Researcher: The surface this nanobody covers is a mostly helical patch, part hydrophobic and part charged, on the PNT domain of human GA-binding protein alpha chain.

The target is: AALEGYRKEQERLGIPYDPIQWSTDQVLHWVVWVMKEFSMTDIDLTTLNISGRELCSLNQEDFFQRVPRGEILWSHLELLRKYV

The starting binder is: EVQLLESGGGEVQPGGSLRLSCAASGFTLDIALMSWYRQAPGKQREWVSTISLGGSINYAESVKGRFTISRDNAKNTLYLQMSSLRAEDTAVYYCATGNIPGPSRRPEDYEYWGQGTLVTVKP

Predicted structure:
Amino acid sequence: AALEGYRKEQERLGIPYDPIQWSTDQVLHWVVWVMKEFSMTDIDLTTLNISGRELCSLNQEDFFQRVPRGEILWSHLELLRKYV
Amino acid sequence: EVQLLESGGGEVQPGGSLRLSCAASGFTLDIALMSWYRQAPGKQREWVSTISLGGSINYAESVKGRFTISRDNAKNTLYLQMSSLRAEDTAVYYCATGNIPGPSRRPEDYEYWGQGTLVTVKP
């Protein structure tokens, strides 16, 4: 369900399936999409003003230091990366 | 319900300045891509400026150096500061938002629009 939802957005907007290829704008679009889809608050977008390459270079520990309330984002990112 | 309301338009002499406002409700500007467009009589809607999700700012070449886009997240308001105004800047100015990653010149990519505010630069 979560995977299929964002795949539709990626097809609609021409966003690459593999997050490593995302621009900074595309990373932030994904973050906002997840926030809206899962009714999240308390995410500071400035902490994720990074490229897909930078995003995908973070291990779990580094990601949560950057995004303390980012459990859903991390899980969704791992799902997207697993099924590239 | 998403709503956008422009204000601040009016008549001004060439070389003058105006500040347009776009009050947003139903969403917060800090998680939105926002653009200004303008439309002169008989012309197609023309992209003016965008402030992207990450805070990156882009301008149409015709306004670069004269117009400044900004936002005030506490007031949930987008601004367009216009200076060195010219007759060709006469238009109805619209703010818009859409669920897209970065700036787009295509009006159809923007889902929500204000009703517009008229700027007239007198001869």

Modeller: Structures and outcomes here are all computed, so any verdict on binding describes a predicted interface, unsupported by experiment. Numbering is sequential along each chain. Initially, I31 in CDR1 rests against target V32 and L45, and L53 in CDR2 against target L28, H29 and V32. In CDR3, N99 hydrogen-bonds to target R12 and H29, while P101 covers target L13, I15, D25, Q26 and H29.

Researcher: What comes of the first step, I31→Y with G54→S?

Modeller: Predicted binding is stronger, making this the parent, the design that further mutations build on. Y31 trades target V32 for M35, keeps L45 and hydrogen-bonds to the I43 backbone. S54, replacing a scarcely engaged glycine, bonds to target D25 and N49, and binder S52 also engages D25. Neither mutation can take sole credit.

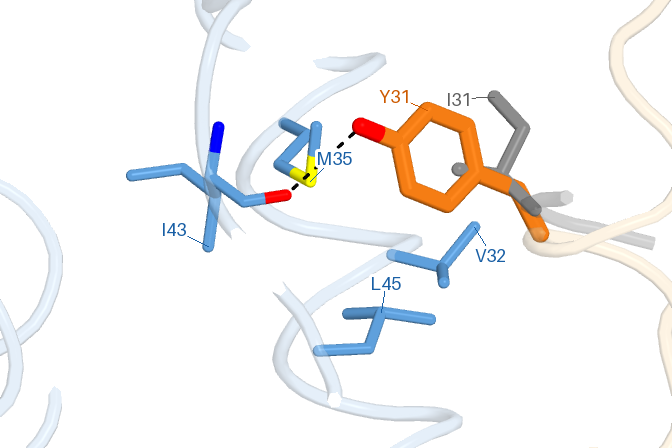
I31→Y, with the old side chain gray, the new one orange, and target V32, M35, I43 and L45 blue. These views use one predicted model apiece and draw its polar contacts as dashes; the text follows the consensus of the predictions, so the two can differ.

Researcher: And S54→R?

Modeller: Predicted affinity falls sharply. The binder has no reliable placement, perhaps because arginine is too long for the spot where serine bonds to target D25.

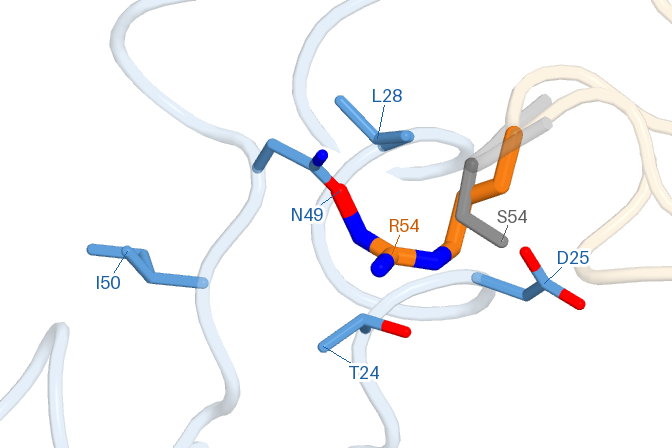
S54→R with target T24, D25, L28 and N49.

Researcher: What about S54→N?

Modeller: It scores below the parent. N54 bonds to target T24, D25 and N49, but binder S52 loses D25. The paired serines may suit that carboxylate better.

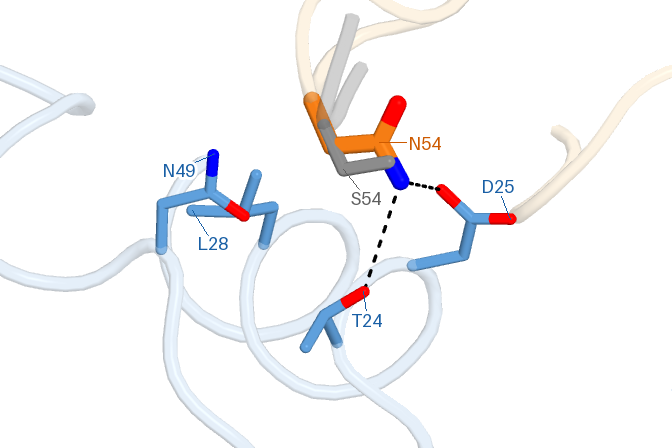
S54→N with target T24, D25, L28 and N49.

Researcher: How do A32→Y, N58→K, I100→L and P107→E fare together?

Modeller: They come out ahead in the prediction, and all are carried forward. Y32 reaches target K36, which alanine does not, and L100 settles against target L13, which isoleucine only grazes. Binder D109 gains a salt bridge to target R12. K58 and E107 make no lasting contact, and individual contributions are unresolved.

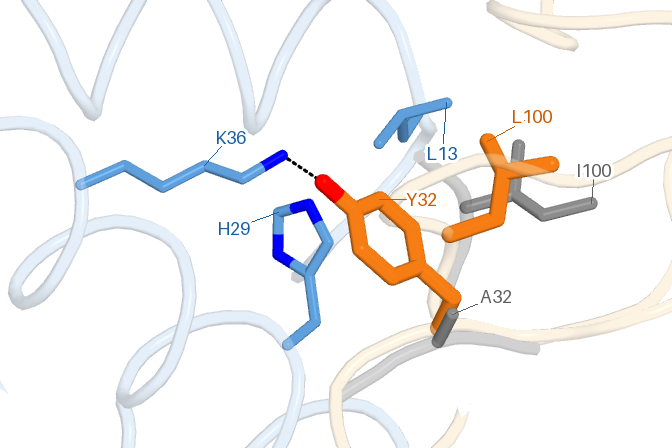
I100→L and A32→Y with target L13, H29 and K36.

Researcher: What of L53→Y, N99→L, D109→Q and E111→Y?

Modeller: Predicted binding is much weaker, with no dependable pose. Removing the acidic side chains forfeits salt bridges to target R12 and K36, a plausible cost, though the other mutations could matter as much.

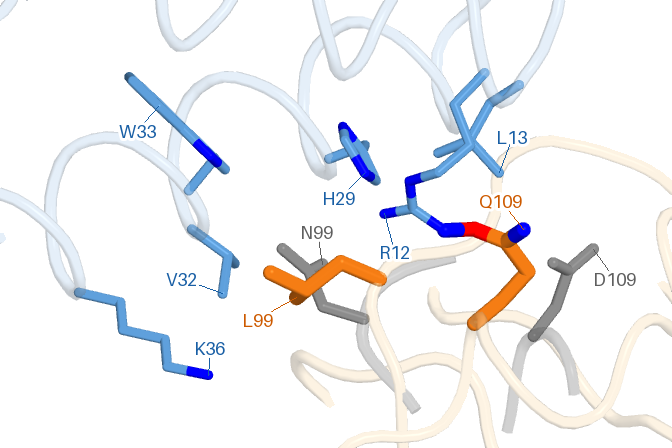
N99→L and D109→Q with target R12, H29, V32 and K36.

Researcher: And S54→K with D109→W?

Modeller: The pair is far inferior by the score. It removes the hydroxyl that bonds to target D25 and the charge that pairs with target R12. Where the binder then sits is uncertain.

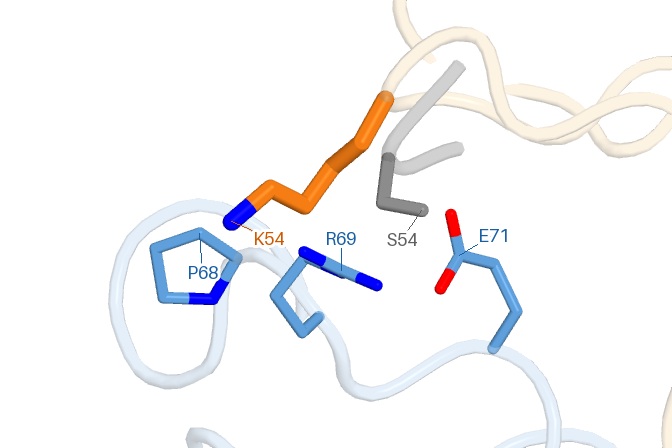
S54→K, with the old binder laid onto the new pose, and target P68, R69 and E71.

Researcher: What does S54→R do in the current parent?

Modeller: Predicted affinity drops steeply again, and no trustworthy pose emerges. A charge opposite to that of target D25 apparently cannot replace serine's short-range hydrogen bonding.

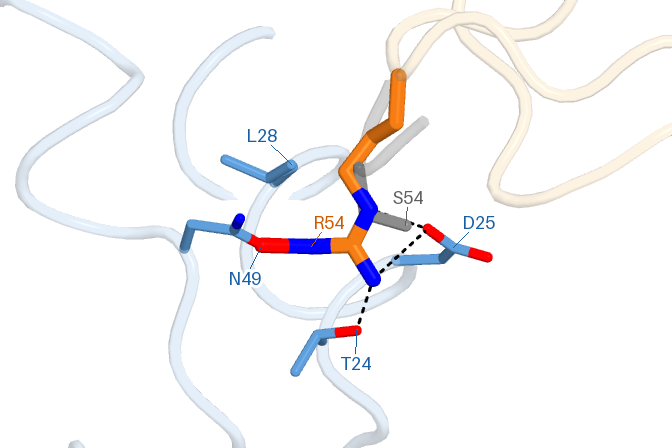
S54→R with target T24, D25, L28 and N49.

Researcher: How about L53→F with S54→G?

Modeller: That comes out far behind in the prediction. A ring replaces the leucine lying on target L28, and glycine offers target D25 no hydroxyl. The pose is too uncertain to show which matters.

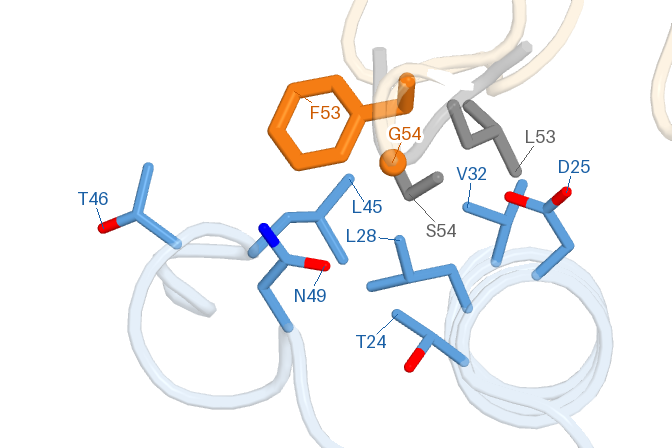
L53→F and S54→G with target D25, L28, V32 and N49.

Researcher: And L53→N alone?

Modeller: It scores far below the parent. Asparagine only brushes target D25 and L28, while binder Y31 loses its bond to target I43 and binder L100 leaves target L13. Leucine's hydrophobic contact with L28 may steady the other loops too.

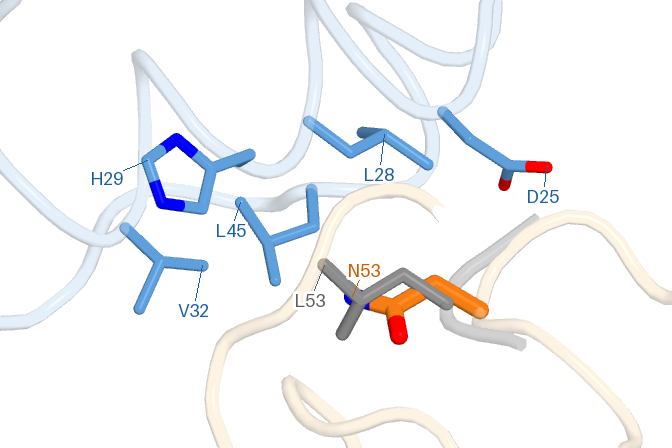
L53→N with target D25, L28, H29 and V32.

Researcher: What happens with Y31→I, Y32→A, S54→G and N99→D?

Modeller: Modelled binding is much weaker. The reversions surrender hydrogen bonds to target I43, K36 and D25. D99 forms a salt bridge with target R12, but binder D109 loses its own, and the new carboxylate lies near the similarly charged target E9.

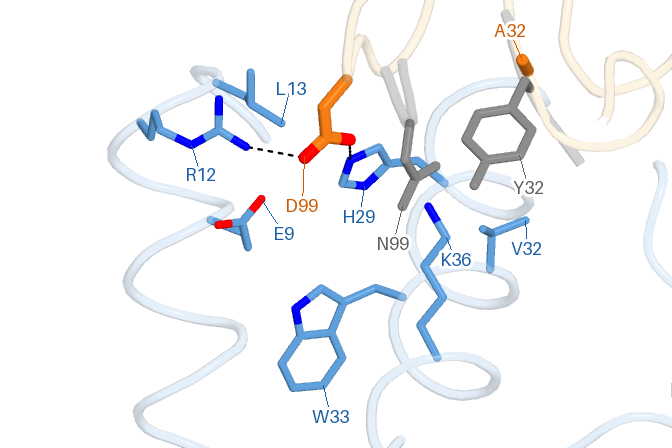
N99→D and Y32→A with target E9, R12, H29 and K36.

Researcher: And L53→F with N99→V?

Modeller: Predicted affinity falls a long way. F53 spreads from target L28 onto H29 and V32, while V99 keeps the backbone bond to target H29 and touches V32 and K36. Binder Y31 slips off target V32, but the contacts hardly explain so large a drop.

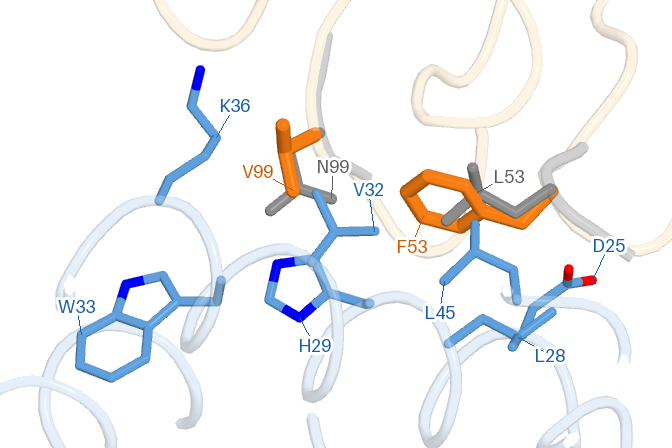
N99→V and L53→F with target L28, H29, V32 and K36.

Researcher: What follows from D30→V, Y32→D, P101→Y and D109→M?

Modeller: This step is far inferior by the score. Y101 adds hydrogen bonds to target L13 and Q26, and D32 pairs with target K36, while V30 makes no stable contact. However, M109 gives up the salt bridge to target R12, and binder Y31 loses target V32, M35 and I43. Those losses may outweigh the gains.

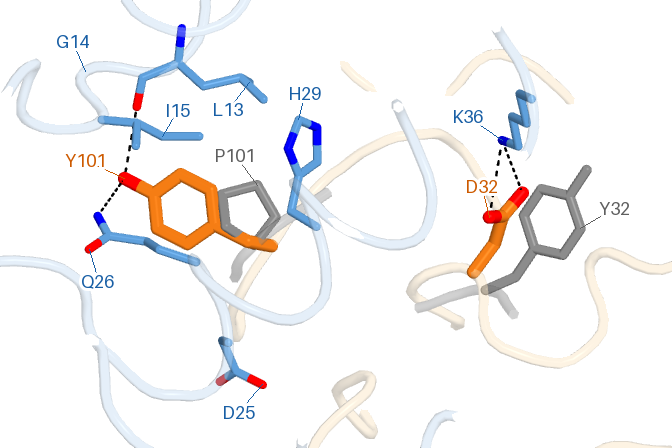
P101→Y and Y32→D with target L13, Q26, H29 and K36.

Researcher: How about S52→N with S54→N?

Modeller: Predicted binding is far weaker. N54 still bonds to target D25, but N52 merely skims it, and binder Y31 loses its bond to target I43. The longer amides probably fit around D25 less well than serines.

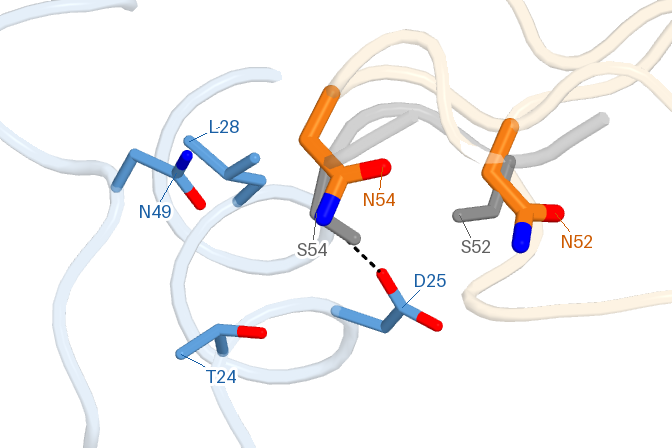
S54→N and S52→N with target T24, D25, L28 and N49.

Researcher: And L53→M with L100→S?

Modeller: They come out behind in the prediction. M53 keeps target L28 and adds D25, H29 and V32, but small, polar S100 abandons target L13. Binder Y31 and N99 also lose contacts, so the blame cannot be assigned.

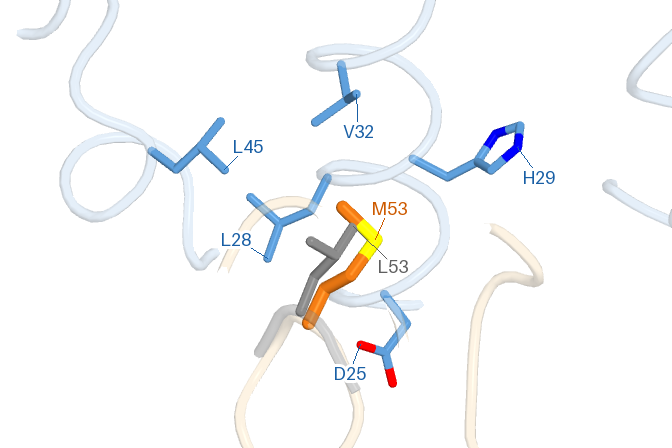
L53→M with target D25, L28, H29 and V32.

Researcher: What about D30→S, Y31→L, I57→T and N99→D?

Modeller: The combination scores below the parent. L31 retains target V32 and L45 but loses M35 and the I43 bond. D99 pairs with target K36 yet again sits near E9, and binder D109 loses target R12. S30 and T57 remain marginal to the interface.

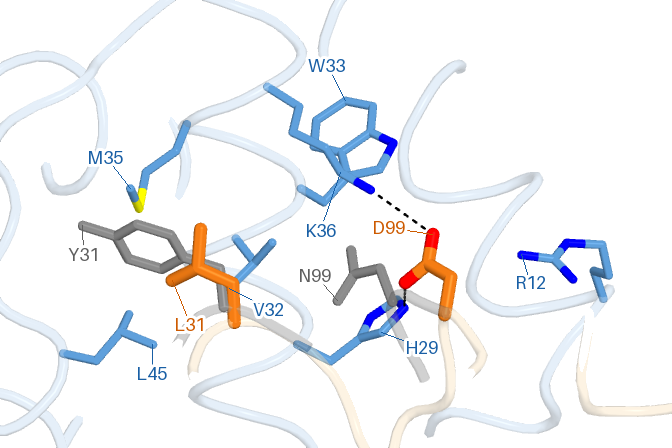
N99→D and Y31→L with target H29, V32, K36 and L45.

Researcher: And Y31→W, S54→H, L100→G and R106→W?

Modeller: Expected affinity falls heavily, and the binder finds no convincing placement. Side chains that engage target I43, D25 and L13 are replaced at once, so no single cause stands out.

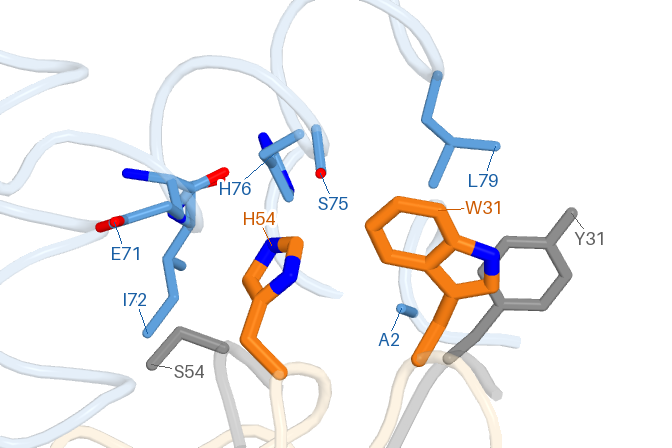
Y31→W and S54→H, with the old binder laid onto the new pose, and target E71, I72, S75 and H76.

Researcher: What does Y32→Q do?

Modeller: Predicted affinity rises, and this becomes the parent. Q32 gives up tyrosine's hydrogen bond and packing with target K36, and binder P101 loses target L13. The contacts do not explain the gain.

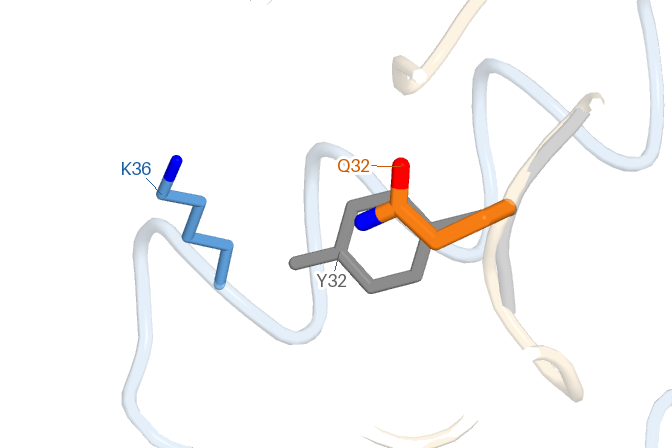
Y32→Q with target K36.

Researcher: And L100→T?

Modeller: It is inferior by the score. Threonine still touches target L13, but binder Y31 loses target V32 and I43. The smaller, more polar side chain may shift how the binder sits.

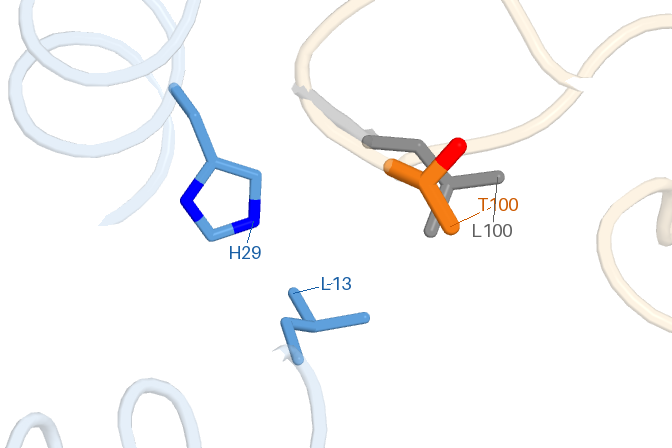
L100→T with target L13 and H29.

Researcher: How about Y31→V with R106→D?

Modeller: Predicted binding is weaker. Valine keeps only target L45, losing V32, M35 and I43. D106 removes a positive charge near target R12, but any relief seems too small to compensate.

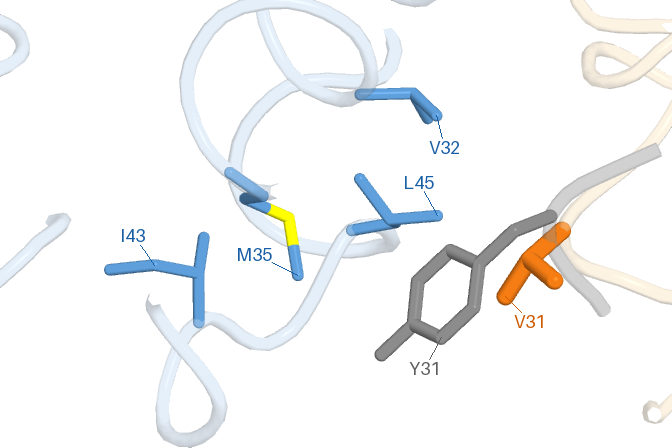
Y31→V with target V32, M35, I43 and L45.

Researcher: Which design is best overall?

Modeller: The parent produced by Y32→Q, which carries Y31, Q32, S54, K58, L100 and E107. It scores far above the start, with moderate confidence in its predicted interface.

Its sequence is: EVQLLESGGGEVQPGGSLRLSCAASGFTLDYQLMSWYRQAPGKQREWVSTISLSGSIKYAESVKGRFTISRDNAKNTLYLQMSSLRAEDTAVYYCATGNLPGPSRREEDYEYWGQGTLVTVKP

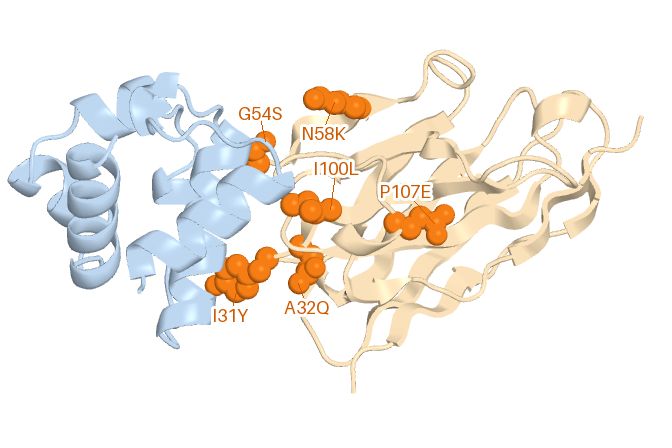
The final complex, with the target pale blue, the binder pale orange and side chains that differ from the start as orange spheres.

Researcher: What does this target want from a binder?

Modeller: The predictions favor tyrosine at binder position 31, covering target V32, M35 and L45 while bonding to the I43 backbone. In CDR2 they favor small hydroxyls at 52 and 54 for target D25, flanking a leucine for target L28. In CDR3, leucine at 100 suits target L13. The best design also keeps N99 and P101 around target H29, and acidic D109 and E111 opposite target R12 and K36, though no mutation isolates their roles. At binder position 32, glutamine is preferred to tyrosine despite making no lasting contact.

The predictions argue against bulky or positively charged side chains at binder position 54 and asparagine at 53. Less certainly, because other mutations accompany them, they also disfavor aromatic rings at 53, aspartate at 99 and shorter aliphatic side chains at 31.